Side-chain swaps in a minibinder against a Tupanvirus NADAR domain-containing protein

The target, a NADAR domain-containing protein from Tupanvirus, has this sequence: MDIKPEDIDFSIYFKQYGFNKNSNFVAFYGNKGQDIFGNFYELSKFIKYNDVVANNIEALYHSCKFSDPNIKTKFNKLTGLQAFYLSRKYKNYVRTNWDDIKDSIMLDLLRIKFSLVLPLTILLSTGSRYLVEHNPVQGRDCYWSDNRDGSGKNKLGILLMKIRGEKFGTGIVEKPTDYLDWLKIQNN

The starting binder, 63 residues long, has this one: MFEDFSKKNLREIVVVLDKLLAYLDKEQAEIVASPDFNKDEYEYKEKLKKAIRKFKKKVKKEL

Predicted structure:
């Protein structure tokens, strides 16, 4: 969706992620596409990456699992949910080196995403806060998310903080105490 | 509109907006230097900077 510049309400983003709150972390989860830090979020334009065109990181990311151009092209213009299920359908065709390259692929995609002004503004507005993908379901994602209880690697949050550091000098920070306290409440 | 923001918060927002404007200036310089000059992308960024400056003015009024 192309947002006209005159229609952008910057105050909403600063309130949501920002400076009017006294917290040291931002927890996000984009499975439904509503959180701009999540991979399902539909961007303001379609991006071409490795011969696939989509408006969300999820579809672009999953398409990179496949070397076969006949499978890759099926990802064109898919929503994140469609791409998630398509990648599961073709799970036996995932390239053997996927685990070796998946972080660099995600970083490439996030660098493109956060070159767009709205995602960039929101990333900048998080200041030096810890960024974490908080999965509402334990056991579903221990790599990209915190696995609900904080046991997950939170690689998505780490890459976001890395990009924030590259662009603004406010890089990776450790899990703050208020995030750890918040986790106890969420998992109680 | 800004009743939930402290003056410290508002000053930090101004810093963020200035960094964003500087970043957009840098991107526009790269567009101009590109052999495949994209006029639409350049003009979109001009409109974005205008919107950002308008919002910055509103924030500064609260300081």
């Amino acid at each position: 969706m192309d947002i006209k510049p005159e229609d952008i309400d910057f105050s909403i983003y600063f309130k949501q992620y920002g400076f009017n709150k006294n917290s040291n972390f931002v927890a996000f989860y984009g499975n439904k596409g509503q959180d701009i830090f999540g991979n399902f979020y539909e961007l303001s334009k379609f991006i071409k990456y490795n011969d696939v065109v989509a408006n969300n990181i999820e579809a672009l990311y999953h398409s990179c699992k496949f070397s076969d151009p006949n499978i890759k092209t099926k990802f064109n213009k898919l929503t994140g949910l469609q791409a998630f299920y398509l990648s599961r359908k073709y799970k036996n065709y995932v390239r053997t080196n996927w685990d070796d390259i998946k972080d660099s692929i995600m970083l490439d995609l996030l660098r493109i995403k956060f070159s767009l002004v709205l995602p960039l503004t929101i990333l900048l507005s998080t200041g030096s806060r810890y960024l974490v993908e908080h999965n509402p379901v334990q056991g579903r994602d221990c790599y990209w998310s915190d696995n609900r209880d904080g046991s997950g690697k939170n690689k998505l949050g780490i890459l976001l903080m890395k990009i924030r550091g590259e662009k603004f000098g406010t890089g990776i920070v450790e899990k703050p105490t208020d995030y750890l306290d918040w986790l106890k409440i969420q998992n109680n | 509109m800004f009743e939930d923001f402290s003056k410290k918060n508002l000053r930090e927002i101004v810093v963020v907006l200035d960094k964003l404007l500087a970043y957009l200036d840098k991107e526009q310089a790269e567009i101009v230097a590109s052999p495949d000059f994209n006029k639409d992308e350049y003009e979109y960024k001009e409109k974005l900077k205008k919107a950002i400056r308008k919002f910055k003015k509103k924030v500064k009024k609260e300081l």

The binder lays two helices and an N-terminal loop across a mostly helical site. There the target offers nonpolar Pro5, Phe10, Phe14, Phe19, Val117, Leu120 and Leu124, along with charged Lys15 and Lys167. Every structure and outcome here is computed, not measured. Each step swaps binder residues in the best design so far, the incumbent, and is compared with it.

Is proline in place of Leu17 a good or bad idea for binding? Bad; predicted binding drops sharply. Leu17, in the first helix, rests against the target's Phe14, and the variant has no reliable pose. Proline lacks the backbone NH a helix needs, so it probably distorts this one.

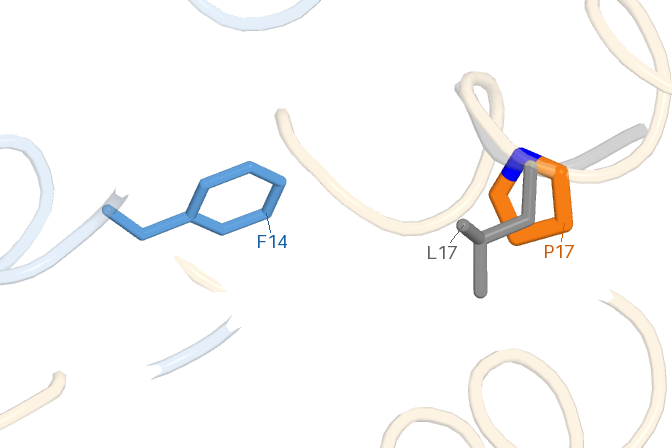
Proline in place of Leu17 near the target's Phe14, with the old side chain gray, the new orange and target residues blue. Each close-up shows one of several predicted models, with close polar atoms joined by dashes; only those that persist from model to model count as bonds in the text.

Is binding lower or higher with tyrosine in place of both Met1 and Phe5, and glutamate in place of Leu48? Lower, the prediction says, with no trustworthy pose. In the loop, Met1's backbone bonds to the target's Lys15 and Phe5 lies on its Phe14, Lys15 and Asn20. Leu48, in the second helix, covers the target's Pro5 and Val117. Burying a charge there could be costly, but no swap is isolated.

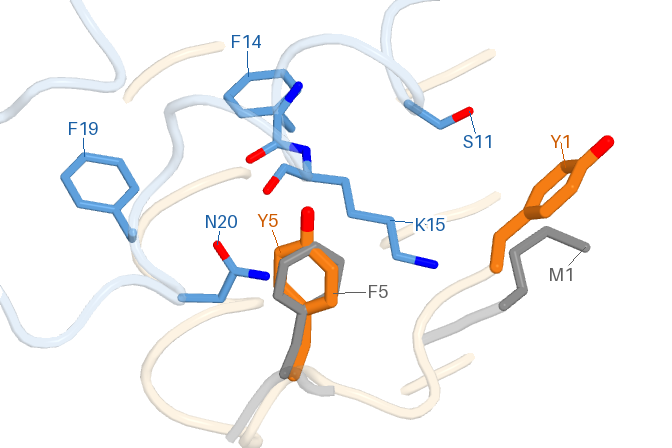
Tyrosines in place of Met1 and Phe5, near the target's Ser11, Phe14 and Lys15.

Does leucine in place of Asn9 make the binder stick better? No, predicted binding is far worse, and the placement becomes uncertain. Asn9, in the first helix, hydrogen-bonds to the backbone of the target's Phe19. Leucine's side chain cannot, which may explain the loss.

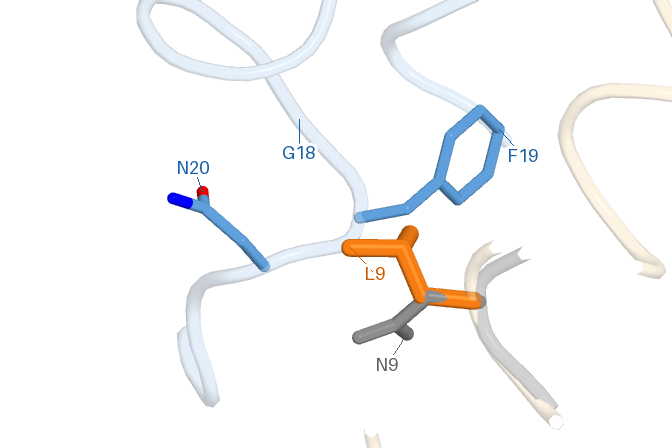
Leucine in place of Asn9, laid onto the earlier pose beside the target's Gly18, Phe19 and Asn20.

Can I order aspartate in place of Tyr23 without worrying about losing binding? No, a large drop is predicted, with no dependable pose. Tyr23, further along the first helix, leans on the target's Leu120 and hydrogen-bonds to its Lys167. Aspartate might attract a lysine, but is probably too short and polar to replace the ring.

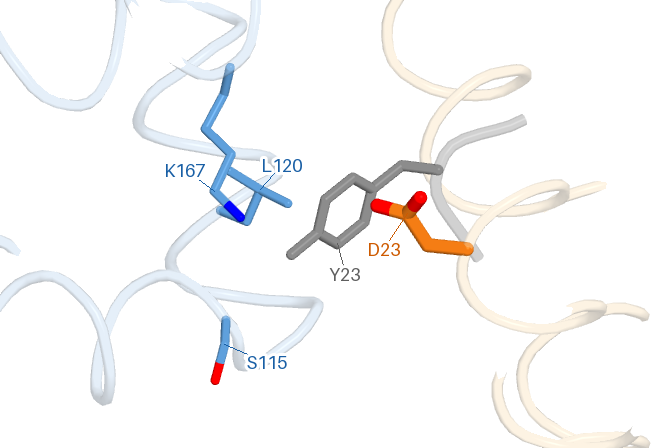
Aspartate in place of Tyr23, near the target's Leu120 and Lys167.

Arginine in place of Lys19: good idea or bad? Good; predicted affinity rises. Lysine, in the first helix, lies against the target's Leu124, whereas arginine only grazes its Phe168 and Thr170. Elsewhere the binder's Phe5 gains the target's Phe19, while the binder's Leu20 loses Thr121. These contacts do not clearly explain the gain. Arg19 joins the incumbent.

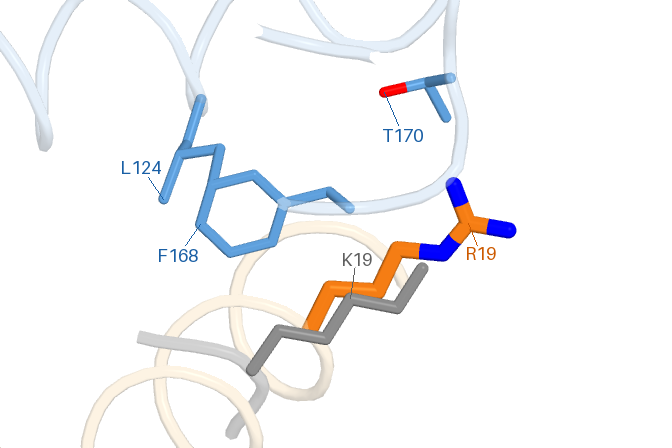
Arginine in place of Lys19, near the target's Leu124, Phe168 and Thr170.

Is binding lower or higher with isoleucine in place of Phe5? Much lower, by prediction, and no pose is convincing. The loop's ring spreads across the target's Phe14, Lys15, Phe19 and Asn20, an area that a smaller, branched side chain probably cannot cover.

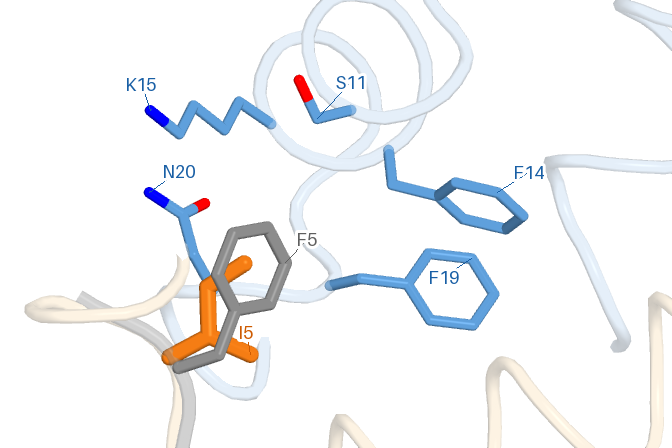
Isoleucine in place of Phe5, laid onto the earlier pose beside the target's Phe14, Lys15 and Phe19.

Does the binder stick better with tryptophan in place of Ile13, methionine in place of Tyr23 and isoleucine in place of Tyr44? No, modelled binding is far worse, with no reliable placement. Ile13 sits against the target's Phe14 and Phe19, where tryptophan may be too bulky. Tyr23 bonds to the target's Lys167, and Tyr44, in the second helix, to its Ile3 backbone. Both hydroxyls go, but the blame cannot be divided.

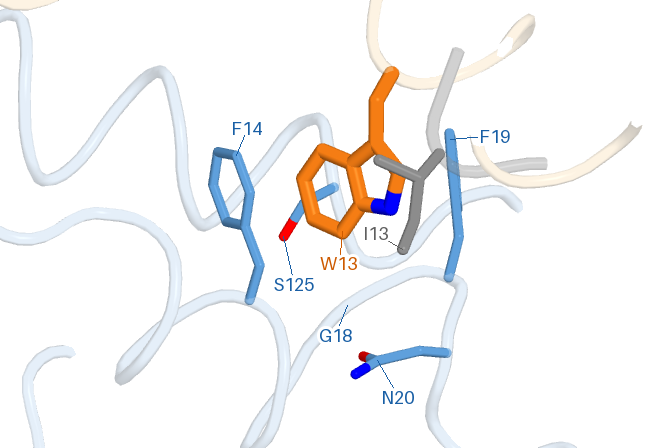
Tryptophan in place of Ile13, near the target's Phe14 and Phe19.

Can I order tyrosine in place of Asn9, arginine in place of Lys47 and valine in place of Ala51 without losing binding? Yes, predicted binding improves greatly. Tyr9 gives up asparagine's bonds to the target's Phe19 and Asn22, instead bonding to its Phe14 backbone and lying on Phe14 and Gly18. In the second helix, both new residues keep contact with the target's Pro5, while Arg47 adds a salt bridge to Glu6 and Val51 reaches Glu6 and Phe10. The binder's Arg19 now touches the target's Leu124 and bonds to its Phe168 backbone, and several contacts with the target's Phe19 fade. Fuller packing and charge pairing plausibly help, though no swap earns the credit alone. All three enter the incumbent.

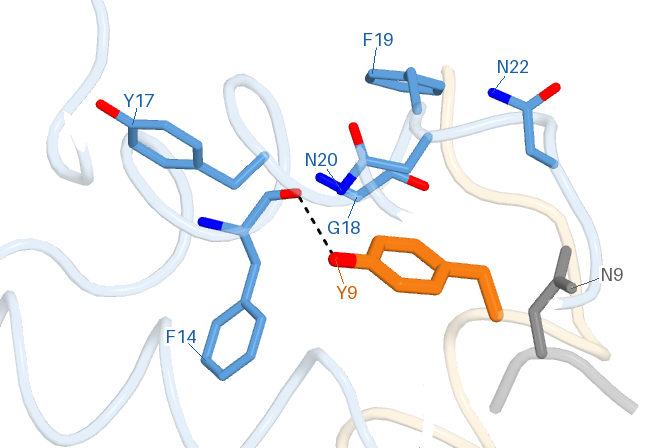
Tyrosine in place of Asn9, near the target's Phe14, Gly18 and Phe19.

Are glutamates in place of Asp4 and Asp40, with leucine in place of Val16, a good or bad idea? Bad; computed binding falls steeply. Loop position 4 loses its salt bridge to the target's Lys15. Position 16, in the first helix, keeps the target's Leu124 but loses Phe14 and Ser125. Position 40 has no lasting contact either way. This step cannot separate the effects.

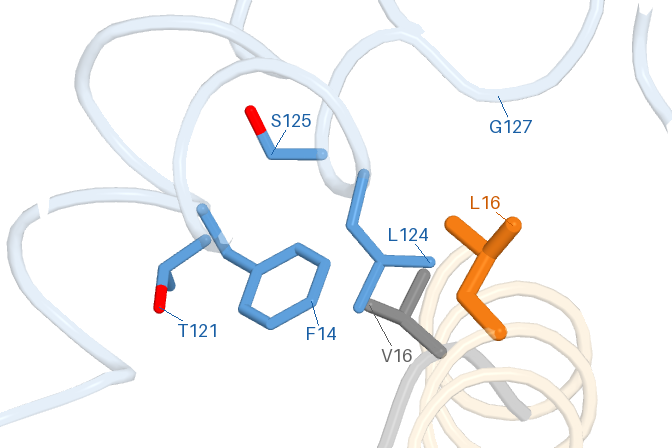
Leucine in place of Val16, near the target's Phe14, Leu124 and Ser125.

Is binding lower or higher with only glutamate in place of Asp4? Neither; the prediction is essentially the same. Glutamate packs less against the target's Lys15 but keeps the salt bridge, so either acid seems to serve. The incumbent retains Asp4.

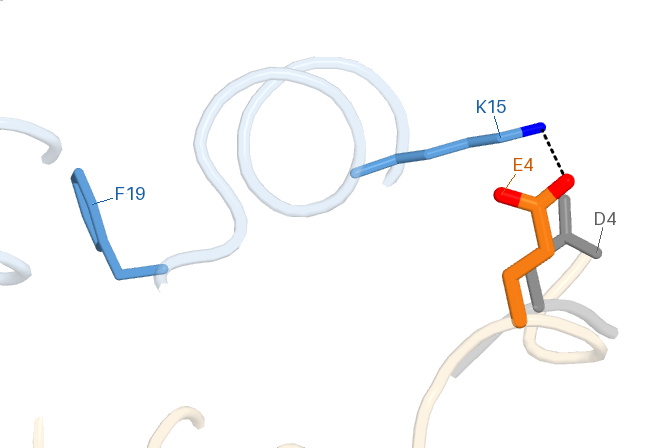
Glutamate in place of Asp4, near the target's Lys15.

Does the binder stick better with threonine in place of Met1, tryptophan in place of Asp4 and tyrosine in place of Leu48? No, it is predicted to bind far worse. Thr1 loses the target's Ser11, and Trp4 touches Lys15 without a salt bridge. Tyr48 adds contact with the target's Phe10 and hydrogen bonds to Thr121 and the Val117 backbone, but the binder's Tyr9 leaves Phe14 and Gly18. The new contacts apparently cannot repay the losses.

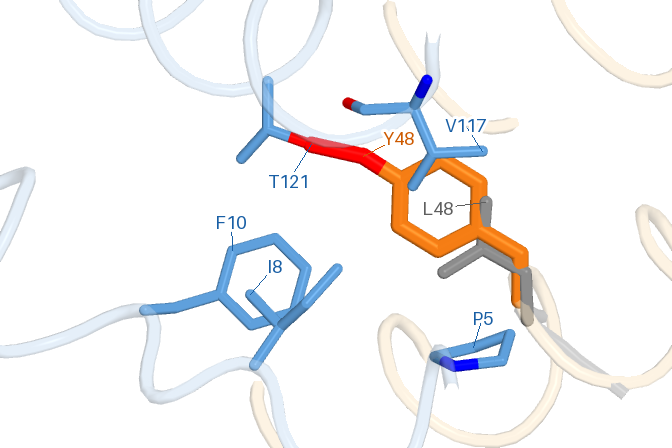
Tyrosine in place of Leu48, near the target's Phe10, Val117 and Thr121.

Can I order just leucine in place of Val16 without losing binding? No, a large loss is expected. Leucine still touches the target's Phe14 and Leu124 but loses Ser125, and the binder's Arg19 loses its bond to Phe168. The space seems sized for valine. This swap could by itself account for the earlier drop that included it.

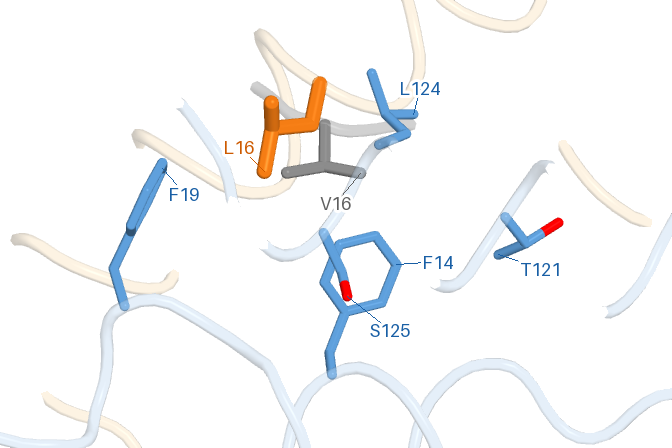
Leucine in place of Val16, near the target's Phe14, Leu124 and Ser125.

Isoleucine in place of both Phe5 and Leu48, with phenylalanine in place of Tyr23: good idea or bad? Bad; predicted binding drops a long way. Ile5 trades the target's Phe14 and Lys15 for Phe19, and the binder's Asp4 loses its salt bridge. Phe23 keeps the target's Leu120 but loses Phe168 and, lacking a hydroxyl, the Lys167 bond. Ile48 keeps leucine's partners. Ile5 is a likely contributor, given its earlier result alone.

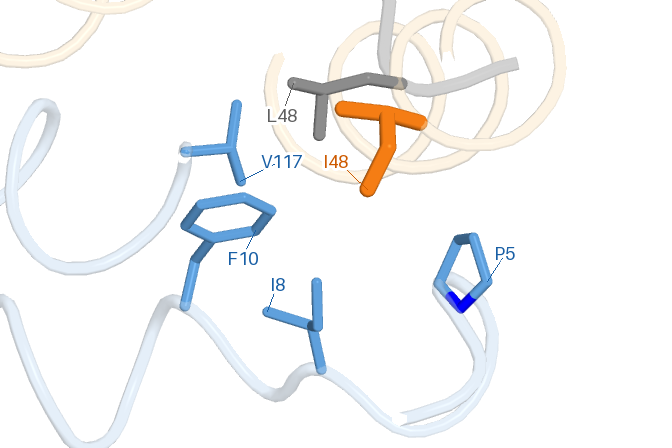
Isoleucine in place of Leu48, near the target's Pro5 and Val117.

Is binding lower or higher with leucine in place of Phe2, methionine in place of Ile13 and phenylalanine in place of Leu48? Far lower, as modelled. Loop position 2 loses a faint touch on the target's Ser11, Met13 adds its Phe19, and Phe48 keeps Pro5 and Val117. The binder's Tyr9 again slips from the target's Phe14 and Gly18 toward Phe19. That may matter, but which swap causes it is unclear.

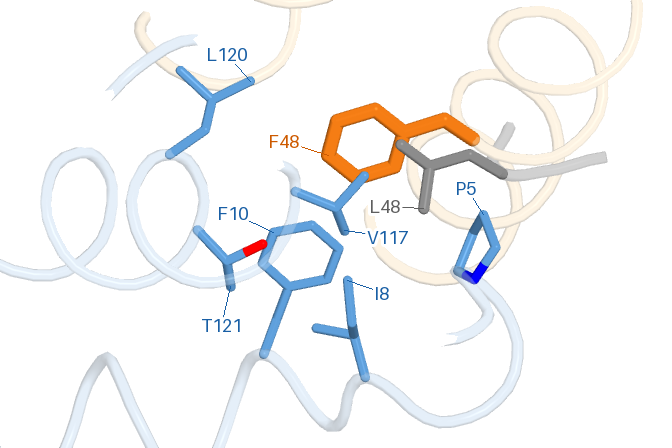
Phenylalanine in place of Leu48, near the target's Pro5, Phe10 and Val117.

Does lysine in place of Arg19 make the binder stick better? No, predicted binding stays roughly where it is. Lysine keeps the target's Leu124 and loses the Phe168 backbone bond, which therefore seems dispensable. Arginine's earlier advantage apparently depends on the surrounding design. The incumbent keeps Arg19.

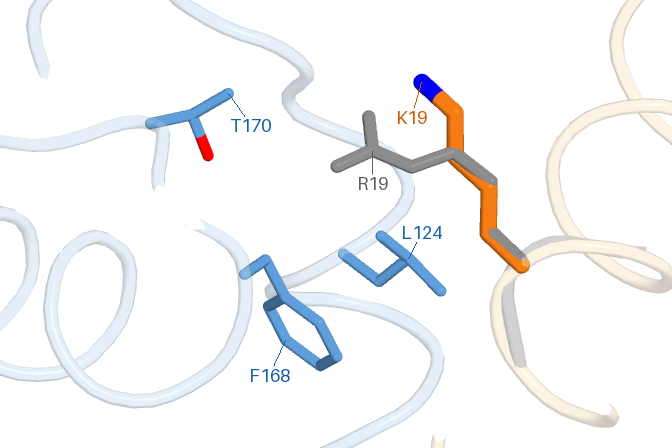
Lysine in place of Arg19, near the target's Leu124 and Phe168.

Can I order leucine in place of Met1, tyrosine in place of Arg19 and glutamine in place of Arg47 without losing binding? No, the predicted drop is large. Leu1 keeps the target's Ser11 and adds a backbone bond to Lys15. Tyr19 lies on the target's Leu124, Lys167 and Phe168, bonding to the Lys167 backbone, while the binder's Tyr23 loses its own Lys167 bond. Neutral Gln47 loses the salt bridge to the target's Glu6, and the binder's Asp4 loses its bridge too. These polar losses may outweigh the added packing, though no swap is isolated.

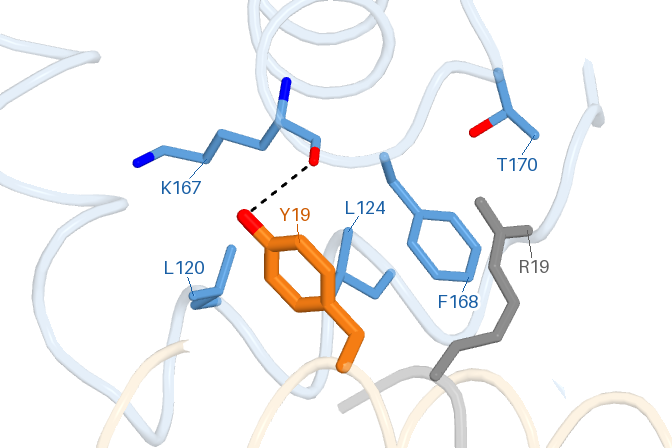
Tyrosine in place of Arg19, near the target's Leu124, Lys167 and Phe168.

The best design overall carries Tyr9, Arg19, Arg47 and Val51. It has a confidently modelled interface and is predicted to bind far better than the start: MFEDFSKKYLREIVVVLDRLLAYLDKEQAEIVASPDFNKDEYEYKERLKKVIRKFKKKVKKEL

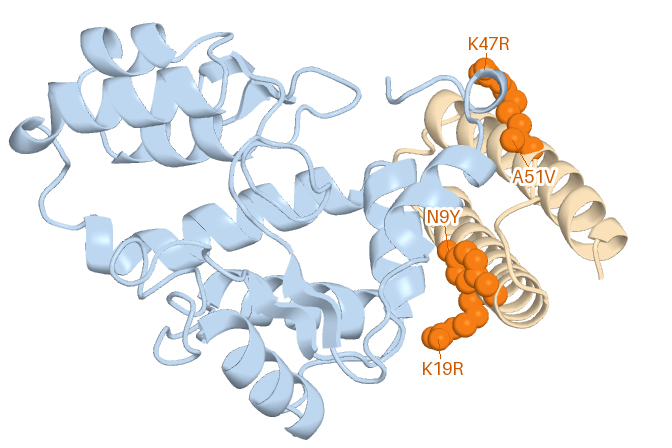
The final complex, with the target pale blue, the binder pale orange and the changed side chains as orange spheres.

So what does this target want? The predictions favor nonpolar cover for its Phe14, supplied by the binder's Phe5, Ile13, compact Val16 and Leu17, with Tyr9 also bonding to the backbone there. The target's Pro5 and Phe10 take the binder's Tyr44, Leu48, Val51, Ile52 and Phe55, and its Leu120 takes Leu20 and Tyr23. Around that core, they favor an acid at binder position 4 for the target's Lys15, arginine or lysine at 19 over Leu124, Tyr23's hydroxyl for Lys167, and Arg47 for Glu6. Support for Tyr9, Arg47 and Val51 is joint, and Ile52 and Phe55 are never varied.

The predictions argue against proline at binder position 17, isoleucine at 5, leucine at 9 or 16, and aspartate at 23. Every replacement of Leu48 also fares worse, though always alongside other swaps.